Reading a nanobody interface, mutant by mutant

The starting design is a nanobody that lays all three of its CDR loops against UPF0250 protein HMPREF9952_0191 from Haemophilus pittmaniae.

Target sequence: MATQQDYEKLKELMEFPTQLTFKVAGVNRENLAQDLISVVQRYVPGDYIPKEKRSSKGSYNSVSIDVLVNNFEQVETLYKELAKVDGVKMVI

Starting nanobody: EVQLVESGGGLVQAGGSLGLSCSASGLTFGLAFMGWYRQAPGKQREFVARILPQGKTDYADTVKGRFTISRDNAKNTVYLQMNSLKPEDTAVYYCSSLTFNRRSYWGQGTLVTVSS

Predicted starting complex, target first:
């Protein structure tokens, strides 16, 4: 039961600018964090220091990026575009 | 696969209190809008409370001052503390989630019965 009215109400309720943490789970590959930062910088220019954690078995990497977003559209765009980066399994 | 599982429903006397919880899995909890809705017999499902990723809360007028929504991101759990319960609060309570990709998810519901 998706309700577009609920989504529009949430857009009205969110206040910007706001700090949000985008956490991405993906395969453990070279340059995953750098590729994710490049996506963030395209839509929200700035300097970013990612936090990386490997899974206990080392097959996955979790990358966290704190972003000061200025509007709802930036959040939607980052949520969508980070998920498209090669090797990403999900935005957490 | 996203799953929302409510618990804590039951029978309670008017004026009493009851706490509901909702465990979430398979979604980006820290970026999720979480909420509670309820449906009384013969009525439409109605909004009760919501909590934004930033922590901001919003309540239906009929529950303000009596109900409190909260979230624990470490446990992927959202709570609804219901105080000063009235017979009119009798309903099936549903946990809901809405994410920035415009997808919404619902739990199966937990029954709350408030006796007079």
């Amino acid at each position: 039961m998706a309700t577009q009215q609920d989504y529009e109400k949430l857009k009205e309720l969110m206040e910007f600018p706001t700090q949000l943490t985008f956490k991405v789970a993906g395969v453990n590959r070279e340059n995953l964090a750098q590729d994710l930062i490049s996506v963030v910088q395209r839509y929200v220019p700035g300097d970013y220091i990612p936090k990386e954690k490997r899974s206990s078995k080392g097959s996955y990497n979790s990358v966290s990026i704190d972003v000061l977003v200025n509007n709802f559209e930036q959040v939607e765009t980052l949520y969508k575009e980070l998920a498209k980066v090669d090797g990403v399994k999900m935005v957490i | 696969e996203v799953q929302l599982v409510e618990s804590g429903g039951g029978l309670v006397q008017a004026g009493g209190s009851l706490g509901l919880s909702c465990s979430a899995s398979g979604l980006t909890f820290g970026l999720a809008f979480m909420g509670w809705y309820r449906q009384a017999p013969g009525k439409q499902r109605e909004f009760v409370a919501r909590i934004l990723p930033q922590g901001k809360t919003d309540y239906a007028d009929t529950v303000k001052g009596r109900f409190t929504i909260s979230r624990d991101n470490a446990k992927n759990t959202v709570y609804l503390q219901m105080n000063s319960l009235k017979p009119e609060d009798t309903a099936v309570y549903y946990c809901s989630s809405l994410t920035f990709n415009r997808r919404s998810y619902w739990g199966q519901g937990t029954l709350v019965t408030v006796s007079s």

Numbering runs sequentially along each chain, with no antibody scheme, and every mutation is in the nanobody. In CDR1, T28 sits at the target's C-terminal V91 and I92, while L31 and F33 cover hydrophobic side chains. CDR2 lies along target L13 to T18. CDR3 rests on helices bearing target Y7, F72, V75 and Y79. Nothing here is measured: the structures are predicted, and each effect on binding is a computed judgement of the modelled interface.

What does N101K do, where the CDR3 asparagine rests against target Y79? The modelled interaction gets much weaker. Lysine still touches Y79, so the contacts explain little, though a long, positive side chain may be unwelcome here.

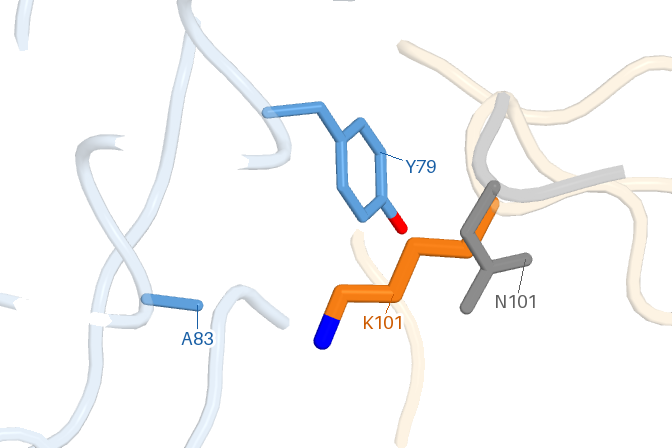
N101K near target Y79 and A83, with the old side chain gray, the new one orange and target residues blue. The close-ups each come from a single predicted structure, whose polar contacts are dashed; a bond that most other predictions lack is treated as absent in the text.

How does N101M+R102V fare? Besides N101's contact with Y79, this alters an arginine that touches target Y7, hydrogen-bonds to Q4 and forms salt bridges with E8 and E76. It comes out far behind in the prediction. No reliable pose emerges, so neither mutation can be singled out.

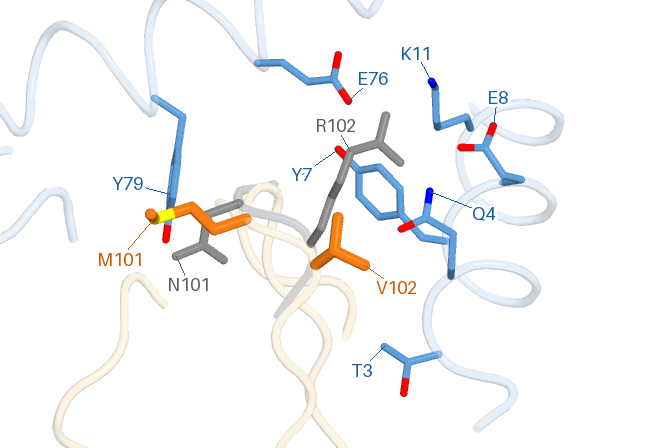
N101M+R102V with target Q4, Y7, E8, E76 and Y79.

And N101D, at that same asparagine beside target Y79? It is expected to help, and becomes the running best. Aspartate keeps the contact, and framework Y37 now touches target M1. Since the shape hardly changes, the negative charge may be responsible, perhaps through nearby target K80, though no salt bridge appears.

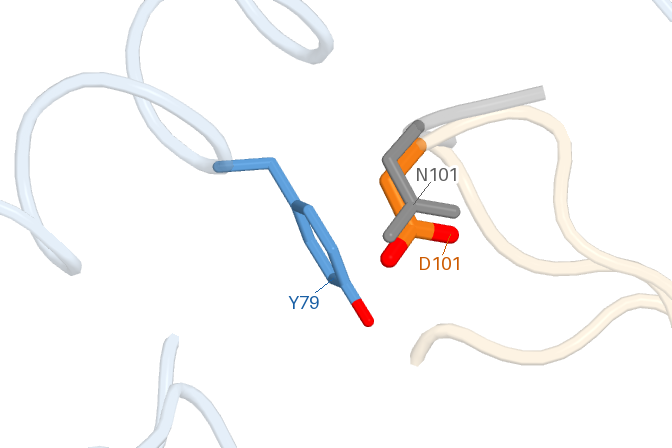
N101D beside target Y79.

What about T28S+G30N in CDR1? T28 packs against target V91 and I92 and hydrogen-bonds to their backbone, while G30 has no lasting contact. The mutant is a better predicted binder, and both mutations are carried forward. Serine keeps the packing and the bond to I92. Asparagine adds a bond to the backbone of target T21, plausibly tying the loop to that strand, but the credit cannot be divided.

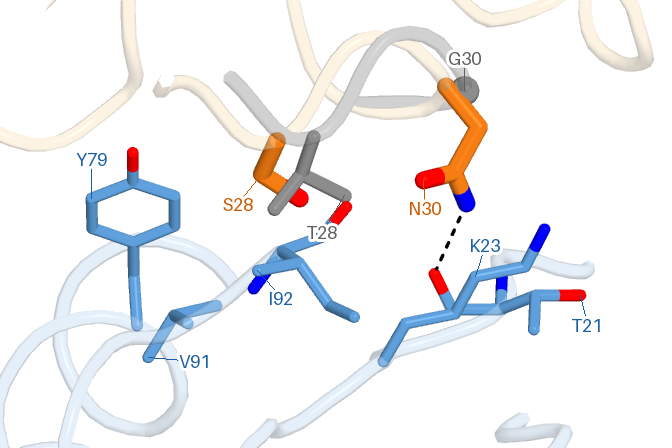
T28S+G30N with target T21, V91 and I92.

Where does L27Y+N30T lead, given that L27 only grazes target V91 and I92 and N30 bonds to T21? The prediction puts it behind. Tyrosine packs against I92, but threonine merely brushes T21 and S28 loses its bond to I92. The new packing probably does not repay two lost hydrogen bonds.

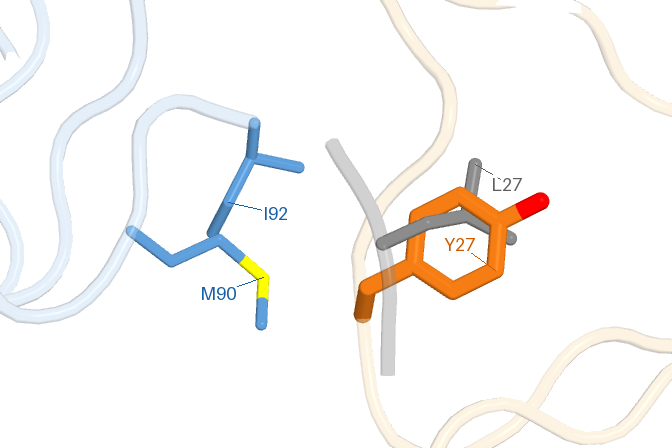
L27Y near target M90 and I92, with the old binder laid onto the new pose.

What happens when D101W replaces the aspartate next to target Y79? This is expected to hurt badly. Tryptophan also touches Y79, but CDR1 loses contacts with target T21, F22 and V91, suggesting that the bulky ring disturbs the neighbouring loop.

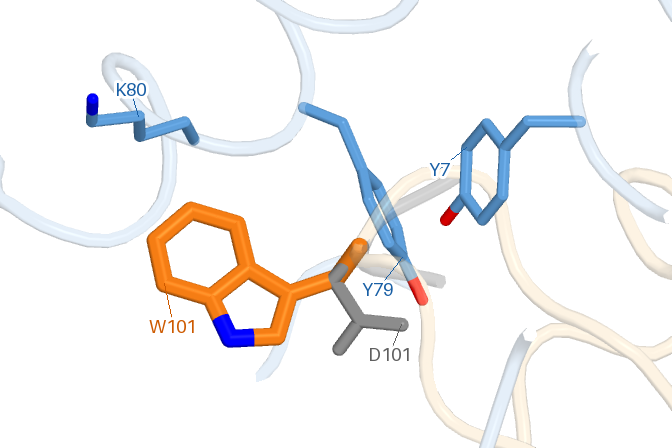
D101W with target Y7, Y79 and K80.

How about F33V+Q54F? F33 covers target L10, M14 and F72, and Q54 in CDR2 touches M14 and bonds to the E15 backbone. The result is a far poorer predicted binder. Valine reaches only L10, while F54 lies against M14, T18 and L20 without the hydrogen bond. Either the emptied space or the lost bond could be costly.

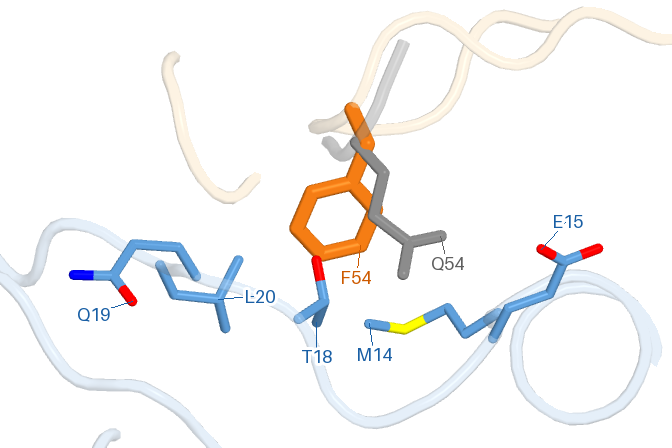
Q54F with target M14, E15, T18 and L20.

What follows from F29L+F100L? F29 has no stable target contact, whereas F100 in CDR3 packs against target M14, F72, V75 and Y79, its backbone bonding to Y7. The modelled interaction weakens. L100 keeps all of these but M14, and L29 stays off the target. F29 might support its own loop, but this pair cannot show which mutation matters.

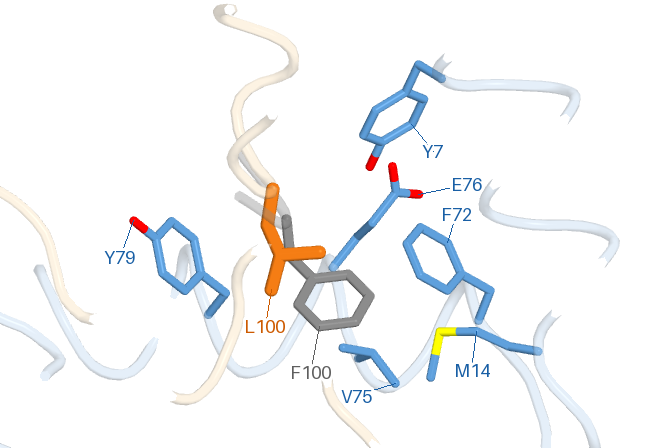
F100L with target Y7, M14, F72, V75 and Y79.

What of F100Y+R102H, which alters that same phenylalanine and the arginine paired with target E8 and E76? It comes out behind in the prediction. Tyrosine trades target M14 for E76, and histidine bonds to Q4 but forms neither salt bridge. A hydroxyl may sit poorly in this hydrophobic patch, although its effect is not isolated.

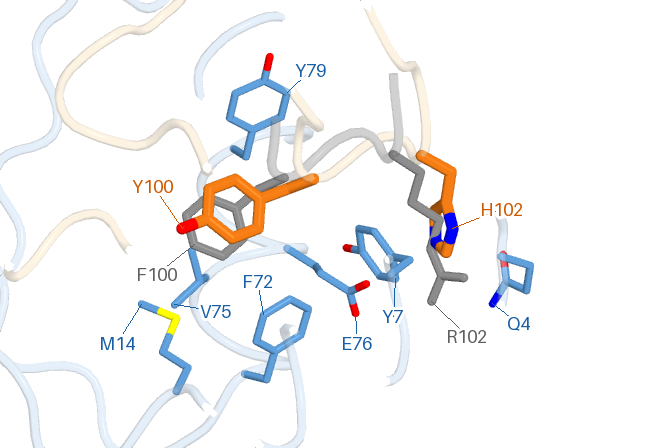
F100Y+R102H with target Q4, Y7, M14, F72 and E76.

What does L31P do to a leucine nestled against target L20, F22 and Y79? Predicted binding gets much weaker. Proline makes no lasting contact, and S28 lets go of V91 and I92. Proline probably both removes a hydrophobic anchor and reshapes CDR1.

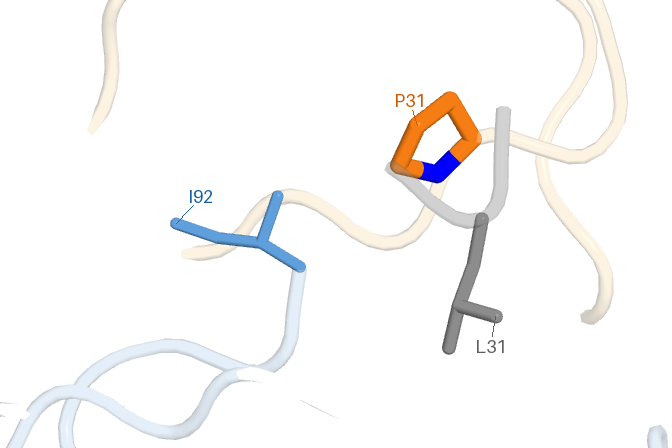
L31P and target I92, with the old binder laid onto the new pose.

How does Q54F fare alone, replacing the glutamine that touches target M14 and bonds to the E15 backbone? It falls far behind in the prediction, even with F33 intact. The ring packs against M14, T18 and L20 but cannot hydrogen-bond. This target loop seems to prefer a slim, polar partner.

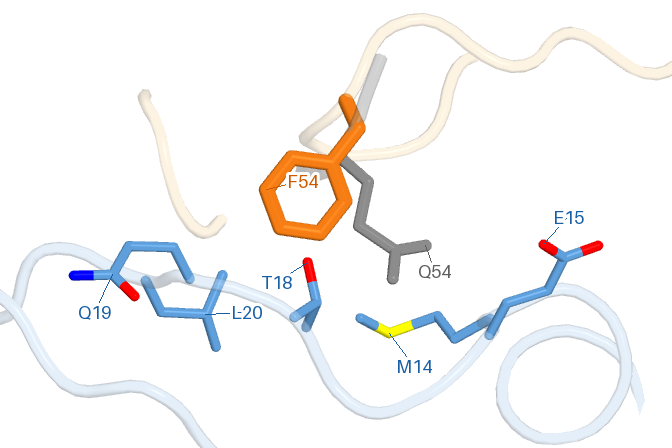
Q54F with target M14, E15, T18, Q19 and L20.

And S28G+L98R? S28 holds target V91 and I92, and L98 in CDR3 lies against D6, Y7 and L10. Predicted binding is about unchanged, so the running best stays. Glycine only skims the target's C-terminus, while arginine keeps Y7 and L10 and bonds to the T3 backbone. Both positions may be tolerant, or a gain may offset a loss.

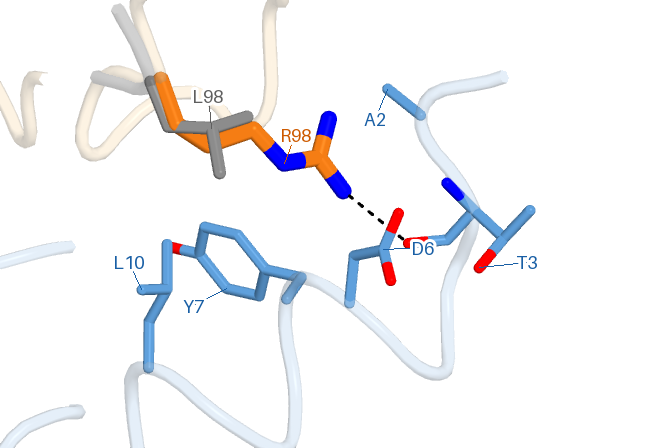
L98R with target T3, D6, Y7 and L10.

What comes of N30Y+L31Q, where N30 bonds to the target T21 backbone and L31 packs against L20, F22 and Y79? The mutant is a much poorer predicted binder. Both new residues bond to T21, and glutamine also to Y79, but its position loses F22, and S28 loses its bond to I92. Polar contacts may be a poor substitute for leucine's hydrophobic fit.

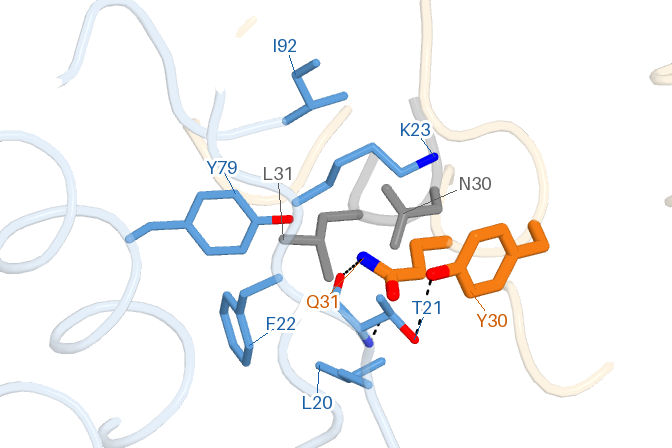
N30Y+L31Q with target L20, T21, F22 and Y79.

How does D101I compare with aspartate against target Y79? The modelled interaction is far weaker. Isoleucine touches both Y79 and K80, so lost packing is not the explanation. Giving up a small, negative side chain beside a lysine is a likelier one.

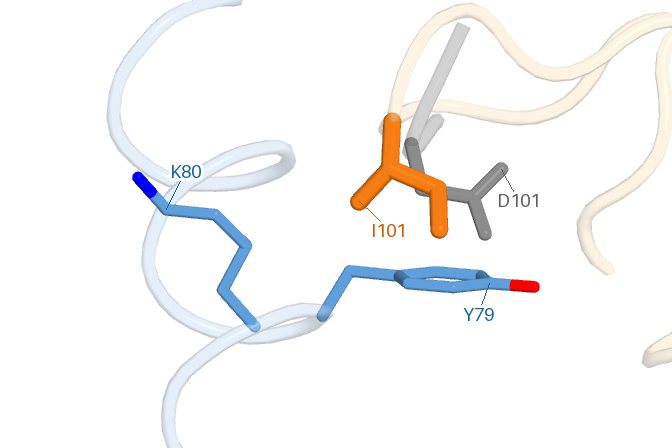
D101I with target Y79 and K80.

What about F100Y+D101Q, changing the ring against target M14, F72, V75 and Y79 and the aspartate beside Y79? Together they are expected to hurt greatly. Tyrosine again misses M14, glutamine keeps Y79, and R102 loses its salt bridge to target E76. The outcome fits a preference for aspartate, though either mutation could contribute.

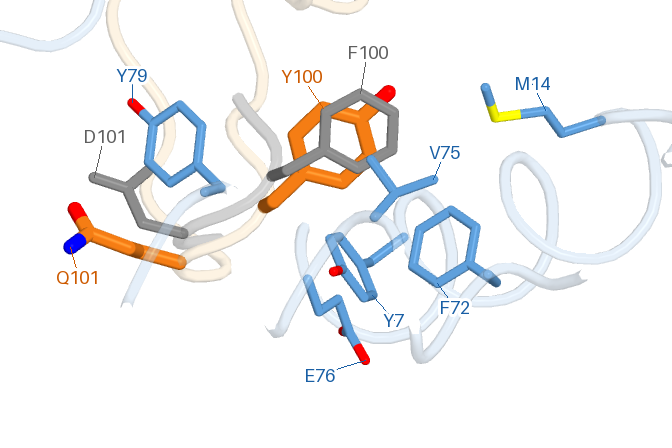
F100Y+D101Q with target M14, F72, V75, E76 and Y79.

What does S28I+R102K bring? S28 packs on target V91 and I92 and bonds to the I92 backbone, while R102 touches Y7 and pairs with E8 and E76. The prediction places this mutant behind. Isoleucine adds Y79 but drops the hydrogen bond, and lysine keeps only Y7. Position 28 may have little room for bulk, but the two mutations are not separated.

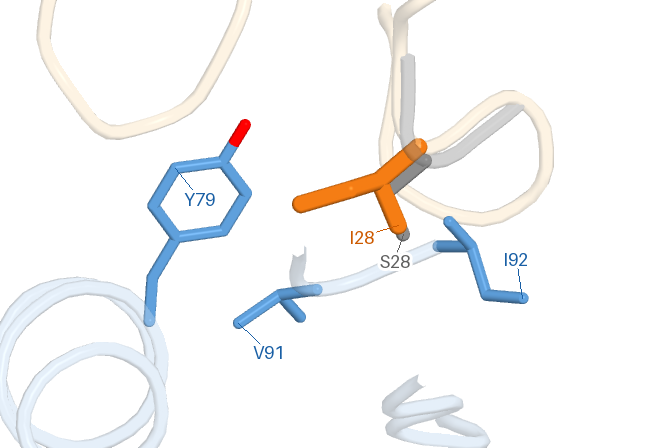
S28I with target Y79, V91 and I92.

And F100L+R102K, pairing changes to the ring on target M14, F72, V75 and Y79 and the arginine bridging to E8 and E76? The modelled interaction gets stronger, making this the running best. Leucine packs against Y7, F72, V75 and Y79, and lysine against Y7, so the salt bridges appear dispensable here. In CDR2, P53 gains target M14 and K56 packs against E15, perhaps because the smaller leucine lets the nanobody settle differently. The earlier setbacks with these mutations may have come from their partners, F29L and S28I.

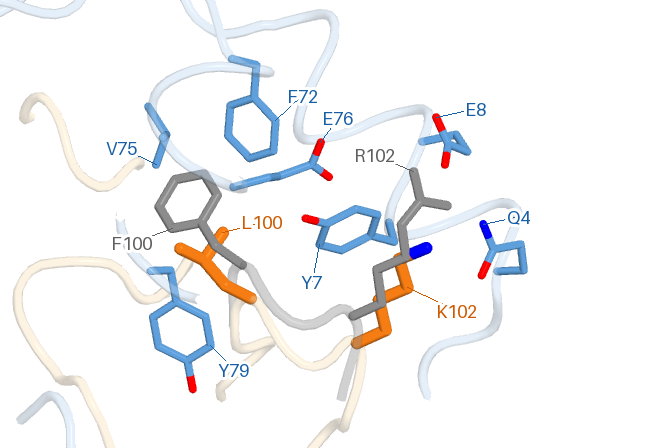
F100L+R102K with target Y7, E8, F72, V75, E76 and Y79.

What does the reversal L100F do to the leucine against target Y7, F72, V75 and Y79? It is expected to hurt. Phenylalanine regains M14 and the backbone bond to Y7, but P53 loses M14 and Q54 loses its packing on target T18. With K102 present, leucine is thus favored, possibly because it lets CDR2 sit closer.

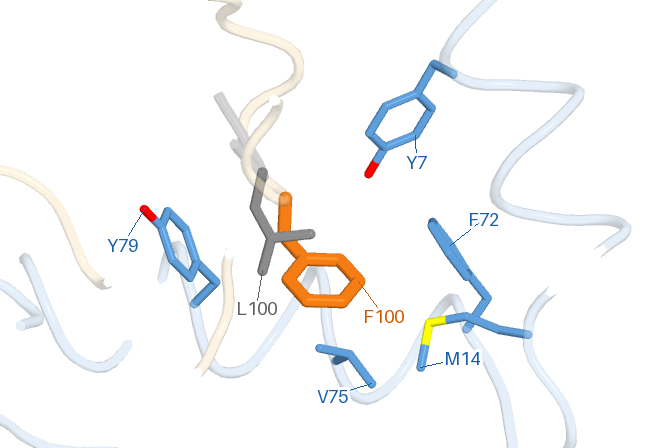
L100F with target Y7, M14, F72, V75 and Y79.

How does Q54Y+K56L fare? Q54 bonds to target T18 and the E15 backbone, and K56 bonds to the L13 backbone and forms a salt bridge with E15. It comes out far behind in the prediction. Tyrosine bonds to the backbone of L13 and E15, but leucine hardly reaches L13. The lost salt bridge, a ring at position 54, or both may be responsible.

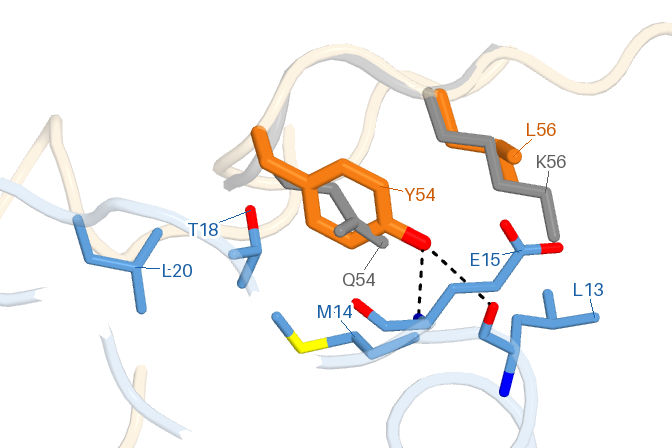
Q54Y+K56L with target L13, M14, E15 and T18.

The best design overall carries T28S+G30N+F100L+N101D+R102K. It is a far better predicted binder than the start, with a confidently modelled interface.

Final nanobody: EVQLVESGGGLVQAGGSLGLSCSASGLSFNLAFMGWYRQAPGKQREFVARILPQGKTDYADTVKGRFTISRDNAKNTVYLQMNSLKPEDTAVYYCSSLTLDKRSYWGQGTLVTVSS

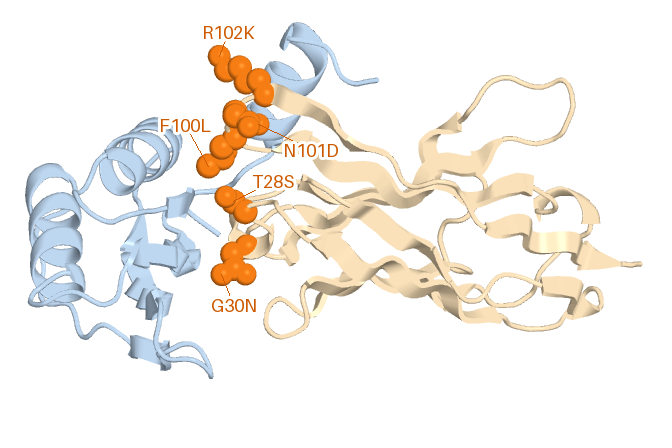
The whole final complex, target pale blue and binder pale orange, with side chains that differ from the start as orange spheres.

The predictions favor a hydrophobic core: nanobody L31 on target L20 and F22, F33 on L10, M14 and F72, L52 on L13 and M14, and leucine at 100 among Y7, F72, V75 and Y79. Around it they favor polar side chains, with Q54 and K56 along target L13 to T18 and a small serine at 28 by the C-terminus. Aspartate is preferred at 101 and asparagine is retained at 30, although neither shows a steady contact in the final model. Lysine serves at 102 alongside L100, and 98 may have some latitude.

The predictions argue against proline at 31, aromatic rings at 54, and large or positive side chains at 101. Less certainly, since they came paired with other mutations, they also disfavor shrinking F33, glutamine at 31, tyrosine at 100 and losing K56. On this target, added contacts often come with weaker predicted binding, so a side chain's size and polarity appear to matter more than how much it touches.